# Minibinder mutations against a type I restriction modification DNA specificity domain-containing protein

Target sequence: MGSEGFFRCFQIPIHKKYQIKNKEIQEYGNFKVVDQGQNLIAGYSNDKHKIFSNFPVIVFGDHTTVLKYVDFDFVVGADGTKLLSNKEGDLLYLYYYLVENNIEQEGYKRHFSILKQISVMLPELPEQQKIAKFLSSIDKRIASVSEEVEGMEGFKKGLLQGMFV

Starting binder sequence: MDEEDREEMLEIFEDLREILEDGFPSEYMREFISKRFDKVEKRLEKKLEKKGSGGKKVRETLKMIRFMKEALREQSE

Backbone model:
């Protein structure tokens, strides 16, 4: 097990051609939009030509330092939405590593250049897989007992009220 | 506790058991998981202070997290 530089652990996929502008994000649509905001899903788009399909990827918010693990097709949000991938190791482990060791947001500035300077602790692949599996099972339980997406929380309340007349 | 909740919790305990039975999980793995447990515990405690929101399931999950923290700590020495 050893420490590795950022570029040894991550590839940066070409994603600019999949980006849409903030004003193009819709409340409804066929395709999910993932941006640098707090909610996993920022909104929707119907532009099938903007679908990024090389999941899973990590989304990093250049201005927000928000981290997301995305394992579905999505349209990439506006400038500031950065993508990270890795095909050799366990990307979910790397996601949890970044969550625990994220750089601190220092106002509304660009943080991706700072993130690129980090070192990453890389245990052997079996250990990476065990950490990722265990933490994801805990996250599933926490998600099931709490609602972390405020948009879905409001929608869920409306649906339940309609069911009870 | 319904059947789905029971299965989720059993899966988590099984994952922890496998980690602990790997002989002596690395000090790195123990510290990594311990830090996550601390953050999750604080988040669930904050959730309980907010009345009416999933209180029973949140309490059951918090008990699970605290139990696993203790189990992991006993393995560390």
């Amino acid at each position: 097990m050893g420490s590795e530089g950022f570029f040894r652990c991550f590839q940066i996929p070409i994603h600019k051609k999949y980006q849409i502008k903030n004003k193009e994000i819709q409340e409804y649509g066929n395709f999910k939009v993932v941006d640098q905001g707090q909610n996993l899903i920022a909104g929707y788009s119907n532009d099938k030509h903007k679908i990024f399909s090389n999941f899973p990827v990590i989304v990093f918010g250049d201005h927000t330092t928000v981290l997301k693990y995305v394992d579905f097709d999505f349209v990439v949000g506006a400038d500031g939405t950065k993508l990270l991938s890795n095909k050799e190791g366990d990307l979910l482990y790397l996601y949890y590593y970044l969550v625990e060791n994220n750089i601190e947001q220092e106002g509304y500035k660009r943080h991706f250049s700072i993130l690129k300077q980090i070192s990453v602790m890389l245990p052997e692949l079996p250990e990476q897989q065990k950490i990722a599996k265990f933490l994801s099972s805990i996250d599933k339980r926490i998600a099931s007992v709490s609602e972390e997406v405020e948009g879905m929380e409001g929608f869920k309340k409306g649906l339940l009220q309609g069911m009870f007349v | 506790m319904d059947e789905e909740d029971r299965e989720e919790m059993l899966e988590i305990f099984e994952d922890l058991r496998e980690i602990l039975e790997d002989g002596f999980p690395s000090e790195y793995m123990r510290e990594f998981i311990s830090k996550r447990f601390d953050k999750v515990e604080k988040r669930l405690e904050k959730k309980l202070e907010k009345k009416g929101s999933g209180g029973k399931k949140v309490r059951e999950t918090l008990k699970m997290i605290r139990f696993m923290k203790e189990a992991l700590r006993e393995q560390s020495e």

All structures and binding effects described here were predicted by computation; none were measured.

## Trial 1: Ser26 to Thr and Ile33 to Lys

With Ser26 changed to Thr and Ile33 to Lys, the binder was predicted to bind far worse than the starting design, which remained the current lead. Ser26, in a loop, had hydrogen-bonded to target Glu127, and Ile33, in helix 2, had rested against target Phe134. The variant could not be placed reliably, so its contacts were unknown. Burying a lysine's charge may have been costly, but neither mutation was tested alone.

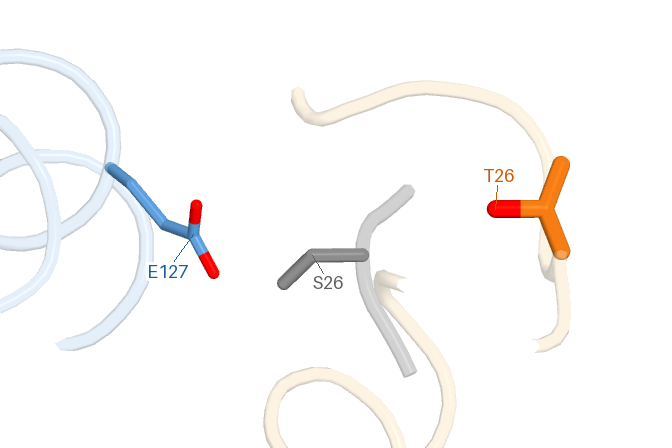
Ser26 to Thr near target Glu127, with the variant laid onto the earlier pose (old side chain gray, new one orange, target residues blue). The close-ups each come from a single predicted structure, whose polar contacts are dashed; a bond that most other predictions lack is treated as absent in the text.

## Trial 2: Asp5 to Glu and Lys39 to Arg

The modelled interaction got weaker when Asp5 became Glu and Lys39 became Arg. In helix 1, Glu5 still touched target Arg141 but lacked the aspartate's salt bridge. In helix 2, Arg39 kept the salt bridge to target Glu100 but lost the lysine's packing. Both charges were conserved, suggesting that side-chain length or shape mattered at one or both sites.

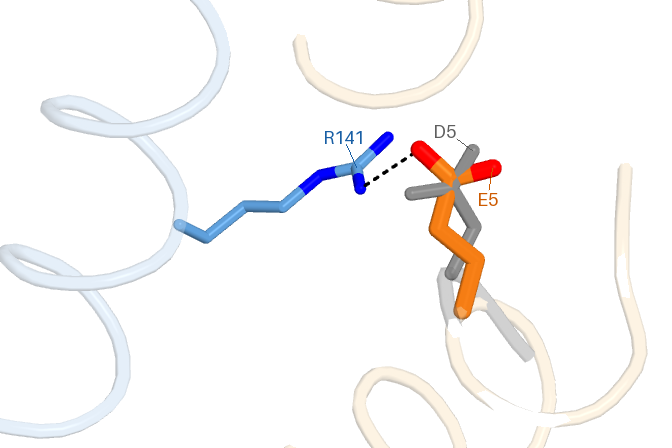
Asp5 to Glu beside target Arg141.

## Trial 3: Asp5 to Ala

Mutating Asp5 to Ala was predicted to be deleterious. The short, uncharged alanine only grazed target Arg141, the binder shifted, and the salt bridge between binder Glu18 and target Lys133 disappeared. The aspartate's pairing with Arg141 probably helped hold helix 1 in position.

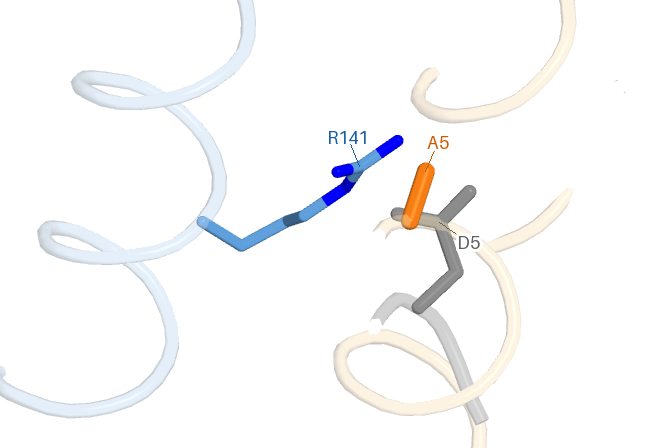
Asp5 to Ala next to target Arg141.

## Trial 4: Asp22 to Tyr and Ile33 to Val

The variant combining Asp22 to Tyr with Ile33 to Val was much less likely to bind, by the model. Tyr22, in helix 1, gave up a salt bridge to target Lys130 and found no lasting replacement, whereas Val33 still met target Phe134. The lost charge pair was the more visible change, although the smaller valine could also have loosened the packing.

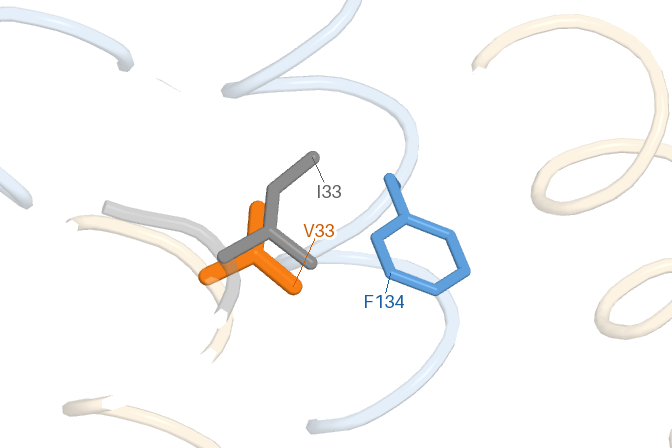
Ile33 to Val with target Phe134.

## Trial 5: Phe37 to Leu and Met64 to Arg

Together, Phe37 to Leu and Met64 to Arg were predicted to be damaging. Phe37, in helix 2, had lain against target Phe134 and Ile138, but leucine held neither contact. Met64, in helix 3, had brushed target Arg141, while Arg64 made no consistent contact. Reduced hydrophobic coverage or a positive charge near Arg141 could have been responsible.

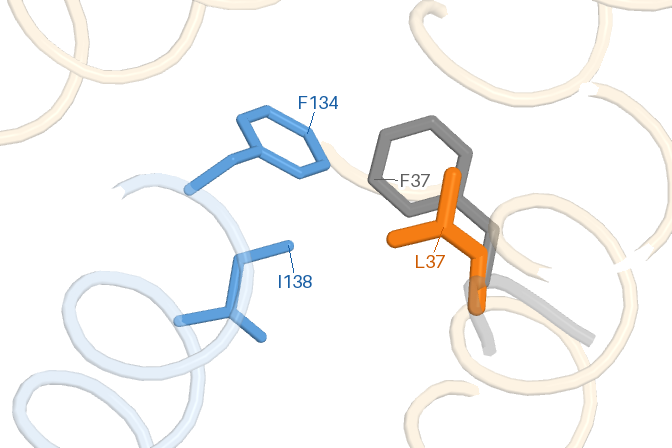
Phe37 to Leu with target Phe134 and Ile138.

## Trial 6: Arg36 to Phe and Lys57 to Arg

A binder carrying Arg36 to Phe and Lys57 to Arg was predicted to bind better and became the current lead. In helix 2, Arg36 had touched target Leu135 and formed salt bridges with Glu100 and Asp139. Phe36 traded those bridges for packing against target Tyr96, Leu135, Ile138 and Asp139, a largely nonpolar surface suited to an aromatic ring.

In helix 3, Lys57 had only skimmed target Arg141 and Val145. Arg57 lay against target Val145 and Glu148, salt-bridged to Glu148 and hydrogen-bonded to Ser144, despite approaching the like-charged Arg141. Either mutation could have supplied the gain.

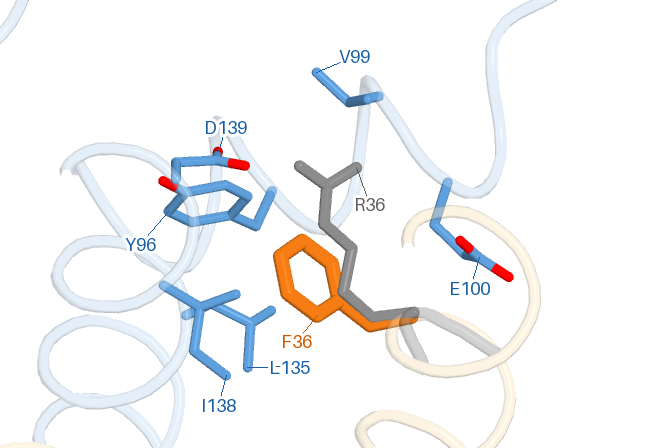
Arg36 to Phe among target Tyr96, Glu100, Leu135, Ile138 and Asp139.

## Trial 7: Asp15 to Gln and Ile19 to Glu

Changing Asp15 to Gln and Ile19 to Glu, both in helix 1, made the modelled interaction weaker than that of the new lead. Gln15 stayed against target Phe134 but exchanged a salt bridge with Lys133 for a hydrogen bond to Ser137. Glu19 abandoned the isoleucine's contact with Phe134 and paired with target Lys130, which lost its bridge to binder Asp22. Hydrophobic packing thus appeared to have been sacrificed merely to change the lysine's partner.

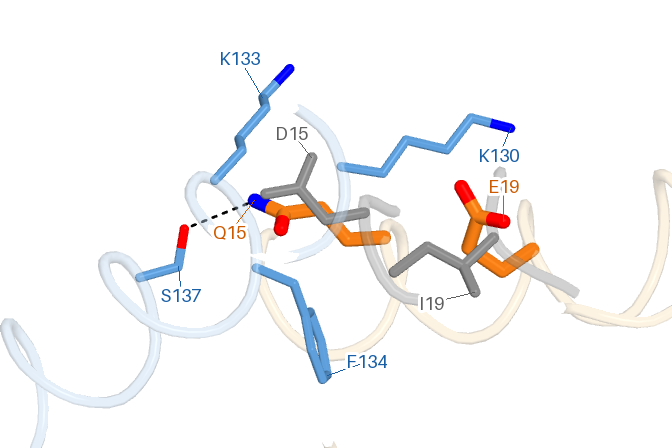
Asp15 to Gln and Ile19 to Glu near target Lys130, Lys133, Phe134 and Ser137.

## Trial 8: Lys50 to Glu

Lys50 to Glu was predicted to be neutral, and the current lead was kept. Neither side chain at this helix 2 position engaged the target consistently, which probably explained why reversing the charge mattered so little.

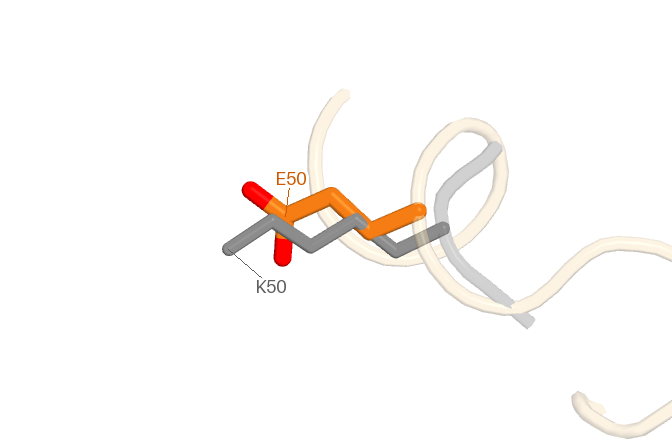
Lys50 to Glu, with no target residue near enough to be drawn.

## Trial 9: Gly55 to Ser

Replacing Gly55 with Ser was predicted to be tolerated, without displacing the current lead. Glycine, in helix 3, had made no persistent contact. Serine lightly touched target Val149, while binder Lys51 lost its contact with that residue, a minor exchange at the edge of the interface.

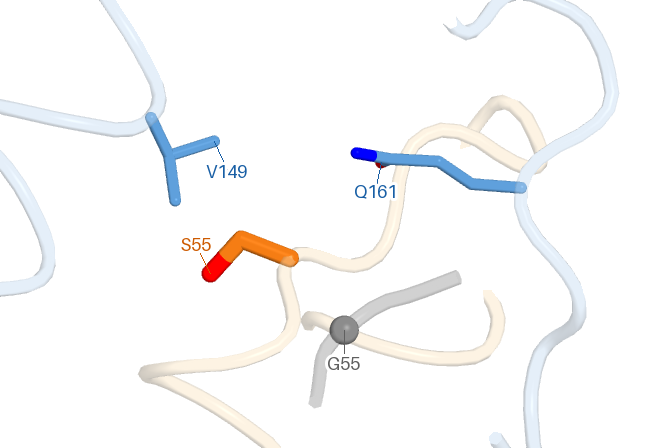
Gly55 to Ser with target Val149 and Gln161.

## Trial 10: Phe36 to Leu

With Phe36 mutated to Leu, the binder was predicted to bind worse. Leucine kept target Leu135 and reached Glu100 and Phe164, but lost Tyr96, Ile138 and Asp139. Hydrogen bonds from binder Ser26 to target Glu127 and from binder Tyr28 to target Tyr93 also disappeared. Hydrophobicity alone seemed insufficient here; the broad ring probably fitted better.

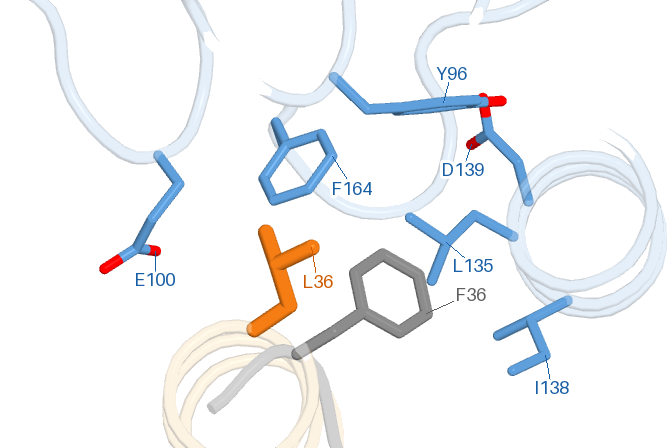
Phe36 to Leu among target Tyr96, Leu135, Ile138, Asp139 and Phe164.

## Trial 11: Phe37 to Asp

Phe37 to Asp left the binder less likely to bind, by the model. Aspartate lost target Phe134 and retained only marginal contact with Ile138. A small carboxylate was probably ill-suited to this nonpolar patch, and polar contacts regained by binder Asp15 and Glu18 did not compensate.

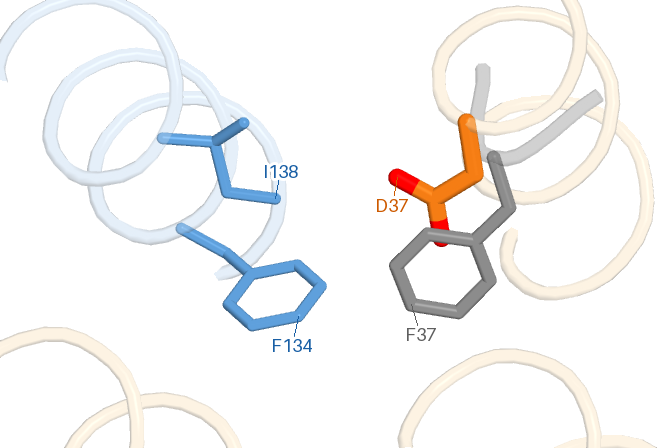
Phe37 to Asp beside target Phe134 and Ile138.

## Trial 12: Leu44 to Arg

The modelled interaction got much weaker on changing Leu44 to Arg. Leucine, in helix 2, had no regular target partner, and arginine only grazed target Ile142 and Ser146. Farther away, binder Asp5 and Glu8 lost their salt bridges to target Arg141, which paired with binder Glu11 instead. Local contacts did not explain so large an effect; Leu44 may have supported the binder's own helical packing.

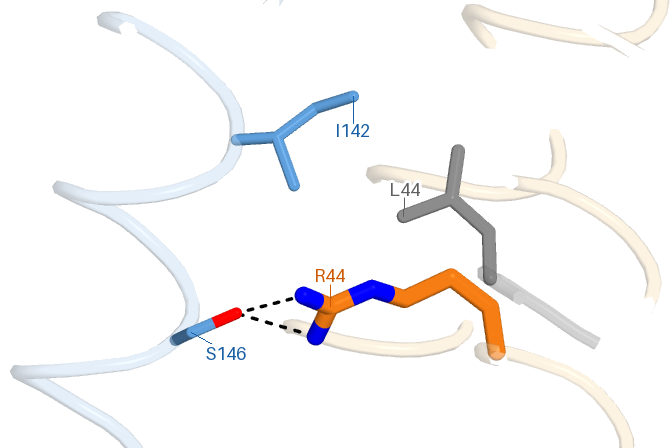
Leu44 to Arg near target Ile142 and Ser146.

## Trial 13: Phe32 to Ile and Phe36 to Ala

Introducing Phe32 to Ile alongside Phe36 to Ala was predicted to be deleterious. Phe32, in helix 2, had nestled among target Tyr93, Tyr96, Tyr97, Glu100, Ile131 and Leu135. Ile32 only brushed Ile131 and Leu135, and Ala36 scarcely reached Leu135. Removing both rings probably left this surface underfilled, although their separate effects were unresolved.

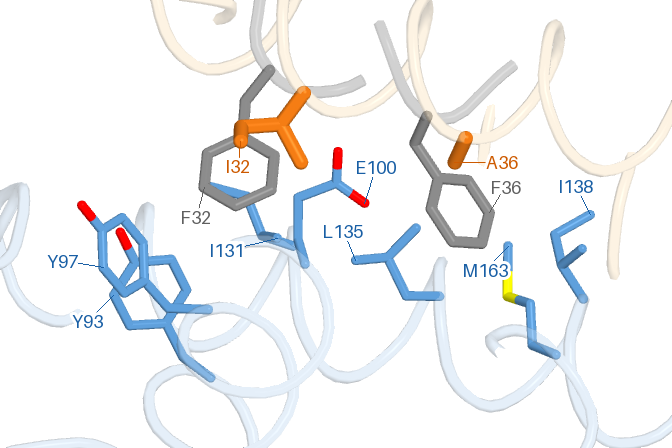
Phe32 to Ile and Phe36 to Ala with target Tyr93, Tyr97, Ile131, Leu135 and Ile138.

## Trial 14: Phe32 to Tyr and Lys47 to Tyr

The double mutant Phe32 to Tyr and Lys47 to Tyr was predicted to bind far worse. Tyr32 hydrogen-bonded to the target backbone at Tyr96 and Tyr97 but no longer packed against Tyr93 or Tyr97. Tyr47, in helix 2, preserved the lysine's hydrogen bond to target Ser146 and added packing there. Binder Ser26 and Tyr28 lost their hydrogen bonds, so accommodating the hydroxyl at position 32 may have disturbed its neighbors, though Tyr47 could not be excluded.

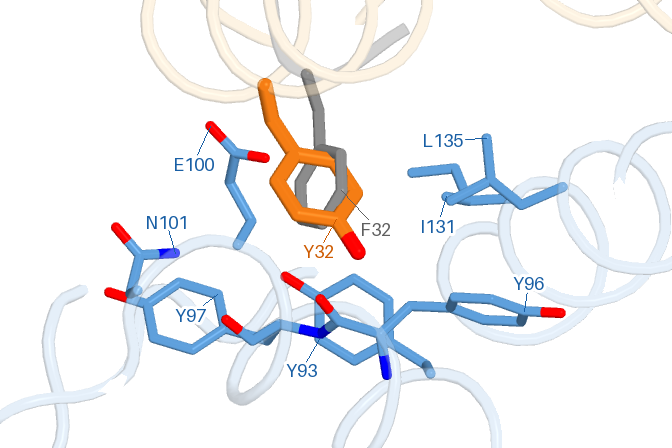
Phe32 to Tyr among target Tyr93, Tyr96, Tyr97, Glu100, Ile131 and Leu135.

## Trial 15: Lys51 to Ala and Ile65 to Leu

Lys51 to Ala with Ile65 to Leu was predicted to bind about as well as the current lead, which was retained. In a loop, Ala51 touched target Val149 as lysine had, suggesting that the long charged side chain was unnecessary. In helix 3, Leu65 lost the isoleucine's contact with target Ile138 at no evident net cost.

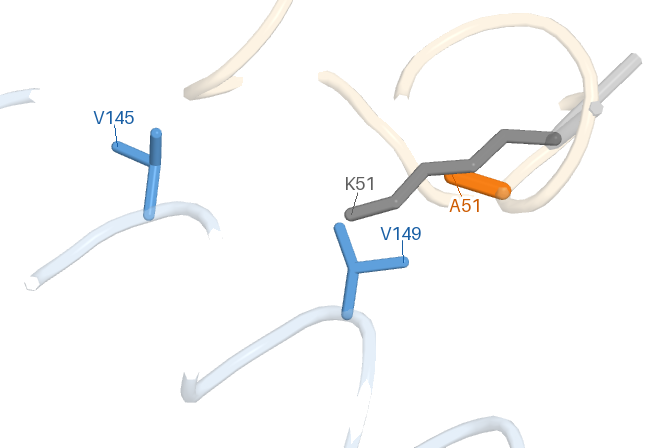
Lys51 to Ala near target Val145 and Val149.

## Trial 16: Asp15 to Leu

Asp15 to Leu was predicted to be advantageous, and this variant became the current lead. Aspartate had salt-bridged to target Lys133 and touched Phe134. Leucine packed against both, and binder Met68 gained contact with target Ile138. Covering the aromatic ring and the lysine's hydrocarbon stem was apparently worth more than an exposed charge pair.

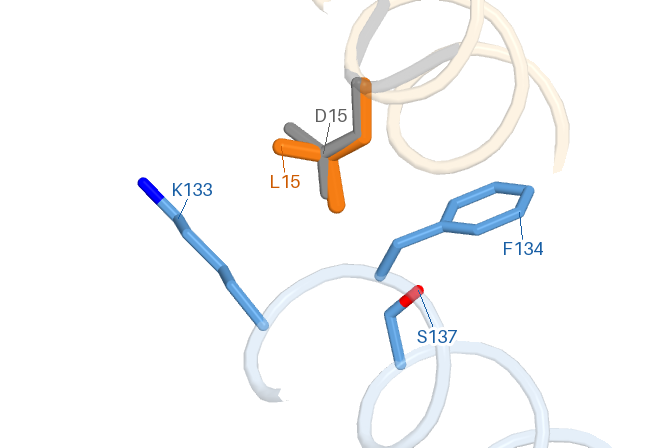
Asp15 to Leu with target Lys133, Phe134 and Ser137.

## Trial 17: Lys35 to Arg and Phe37 to Leu

The modelled interaction was essentially unchanged by Lys35 to Arg and Phe37 to Leu, so neither was carried forward. Lys35, in helix 2, had lain against target Glu100, whereas arginine only skimmed Glu100 and Asn101. Leu37 lost target Phe134 and just reached Ile138, but binder Val40 and Leu44 gained contacts with target Ile138 and Ile142, respectively, perhaps compensating. The loss in trial 5 may therefore have reflected Arg64 or the different background.

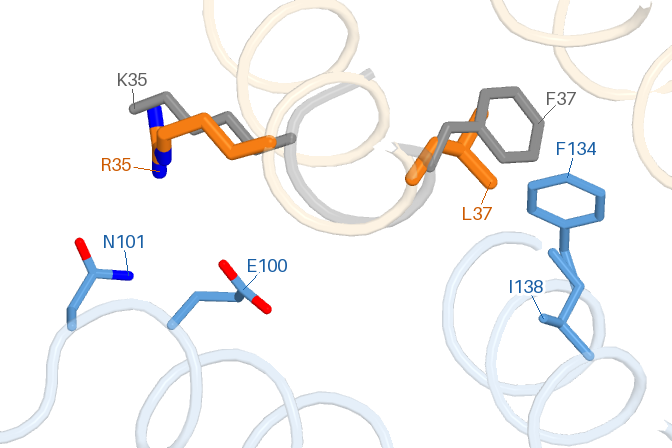
Lys35 to Arg and Phe37 to Leu with target Glu100, Asn101, Phe134 and Ile138.

## Trial 18: Phe32 to Leu and Gly54 to Lys

Phe32 to Leu and Gly54 to Lys were jointly predicted to be neutral and were not adopted. Leu32 retained only target Tyr93 and Glu100, and position 54, in helix 3, stayed clear of the target. Binder Met29 took over contacts with target Tyr93 and Pro123 from binder Tyr28. Such repacking may have made the ring at position 32 dispensable.

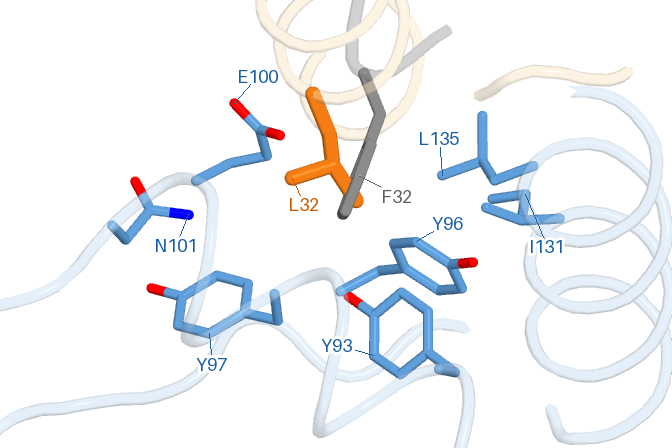
Phe32 to Leu among target Tyr93, Tyr96, Tyr97, Glu100, Ile131 and Leu135.

## Final design

The best design came from trial 16 and carried Asp15 to Leu, Arg36 to Phe and Lys57 to Arg. It was predicted to bind far better than the starting design, with a confidently modelled interface.

Final binder sequence: MDEEDREEMLEIFELLREILEDGFPSEYMREFISKFFDKVEKRLEKKLEKKGSGGKRVRETLKMIRFMKEALREQSE

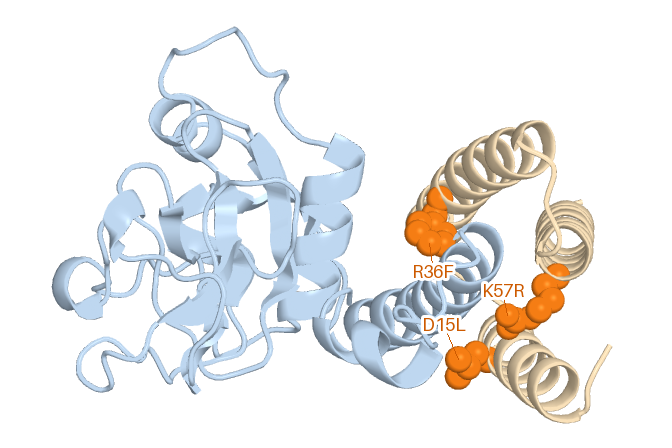
The final complex, with the target pale blue, the binder pale orange and side chains differing from the start as orange spheres.

## What the predictions favor

The predictions favored nonpolar coverage of target Phe134 and Ile138, supplied by binder Ile12, Leu15, Leu16, Ile19, Ile33, Phe37 and Met68. Binder Tyr28, Phe32 and Phe36 covered the adjoining surface around target Tyr93, Tyr96 and Leu135. Phenylalanine was preferred over leucine at position 36, while leucine was tolerated at 32 or 37 in particular combinations.

Around this core, favored designs placed acidic Asp5 and Glu8 against target Arg141, Asp22 against target Lys130, and basic Lys39 and Arg57 against target Glu100 and Glu148, respectively. Only Asp5 was tested alone. Binder positions 50, 51, 54 and 55 appeared permissive.

The predictions argued against removing the Asp5 charge, introducing Asp37 or Arg44, and shrinking both rings at 32 and 36. Glu19, Tyr22, Tyr32, Lys33 and Val33 also warranted caution, although each was seen only with another mutation. Extra salt bridges or hydrogen bonds did not reliably improve predicted binding when they came at the expense of hydrophobic packing.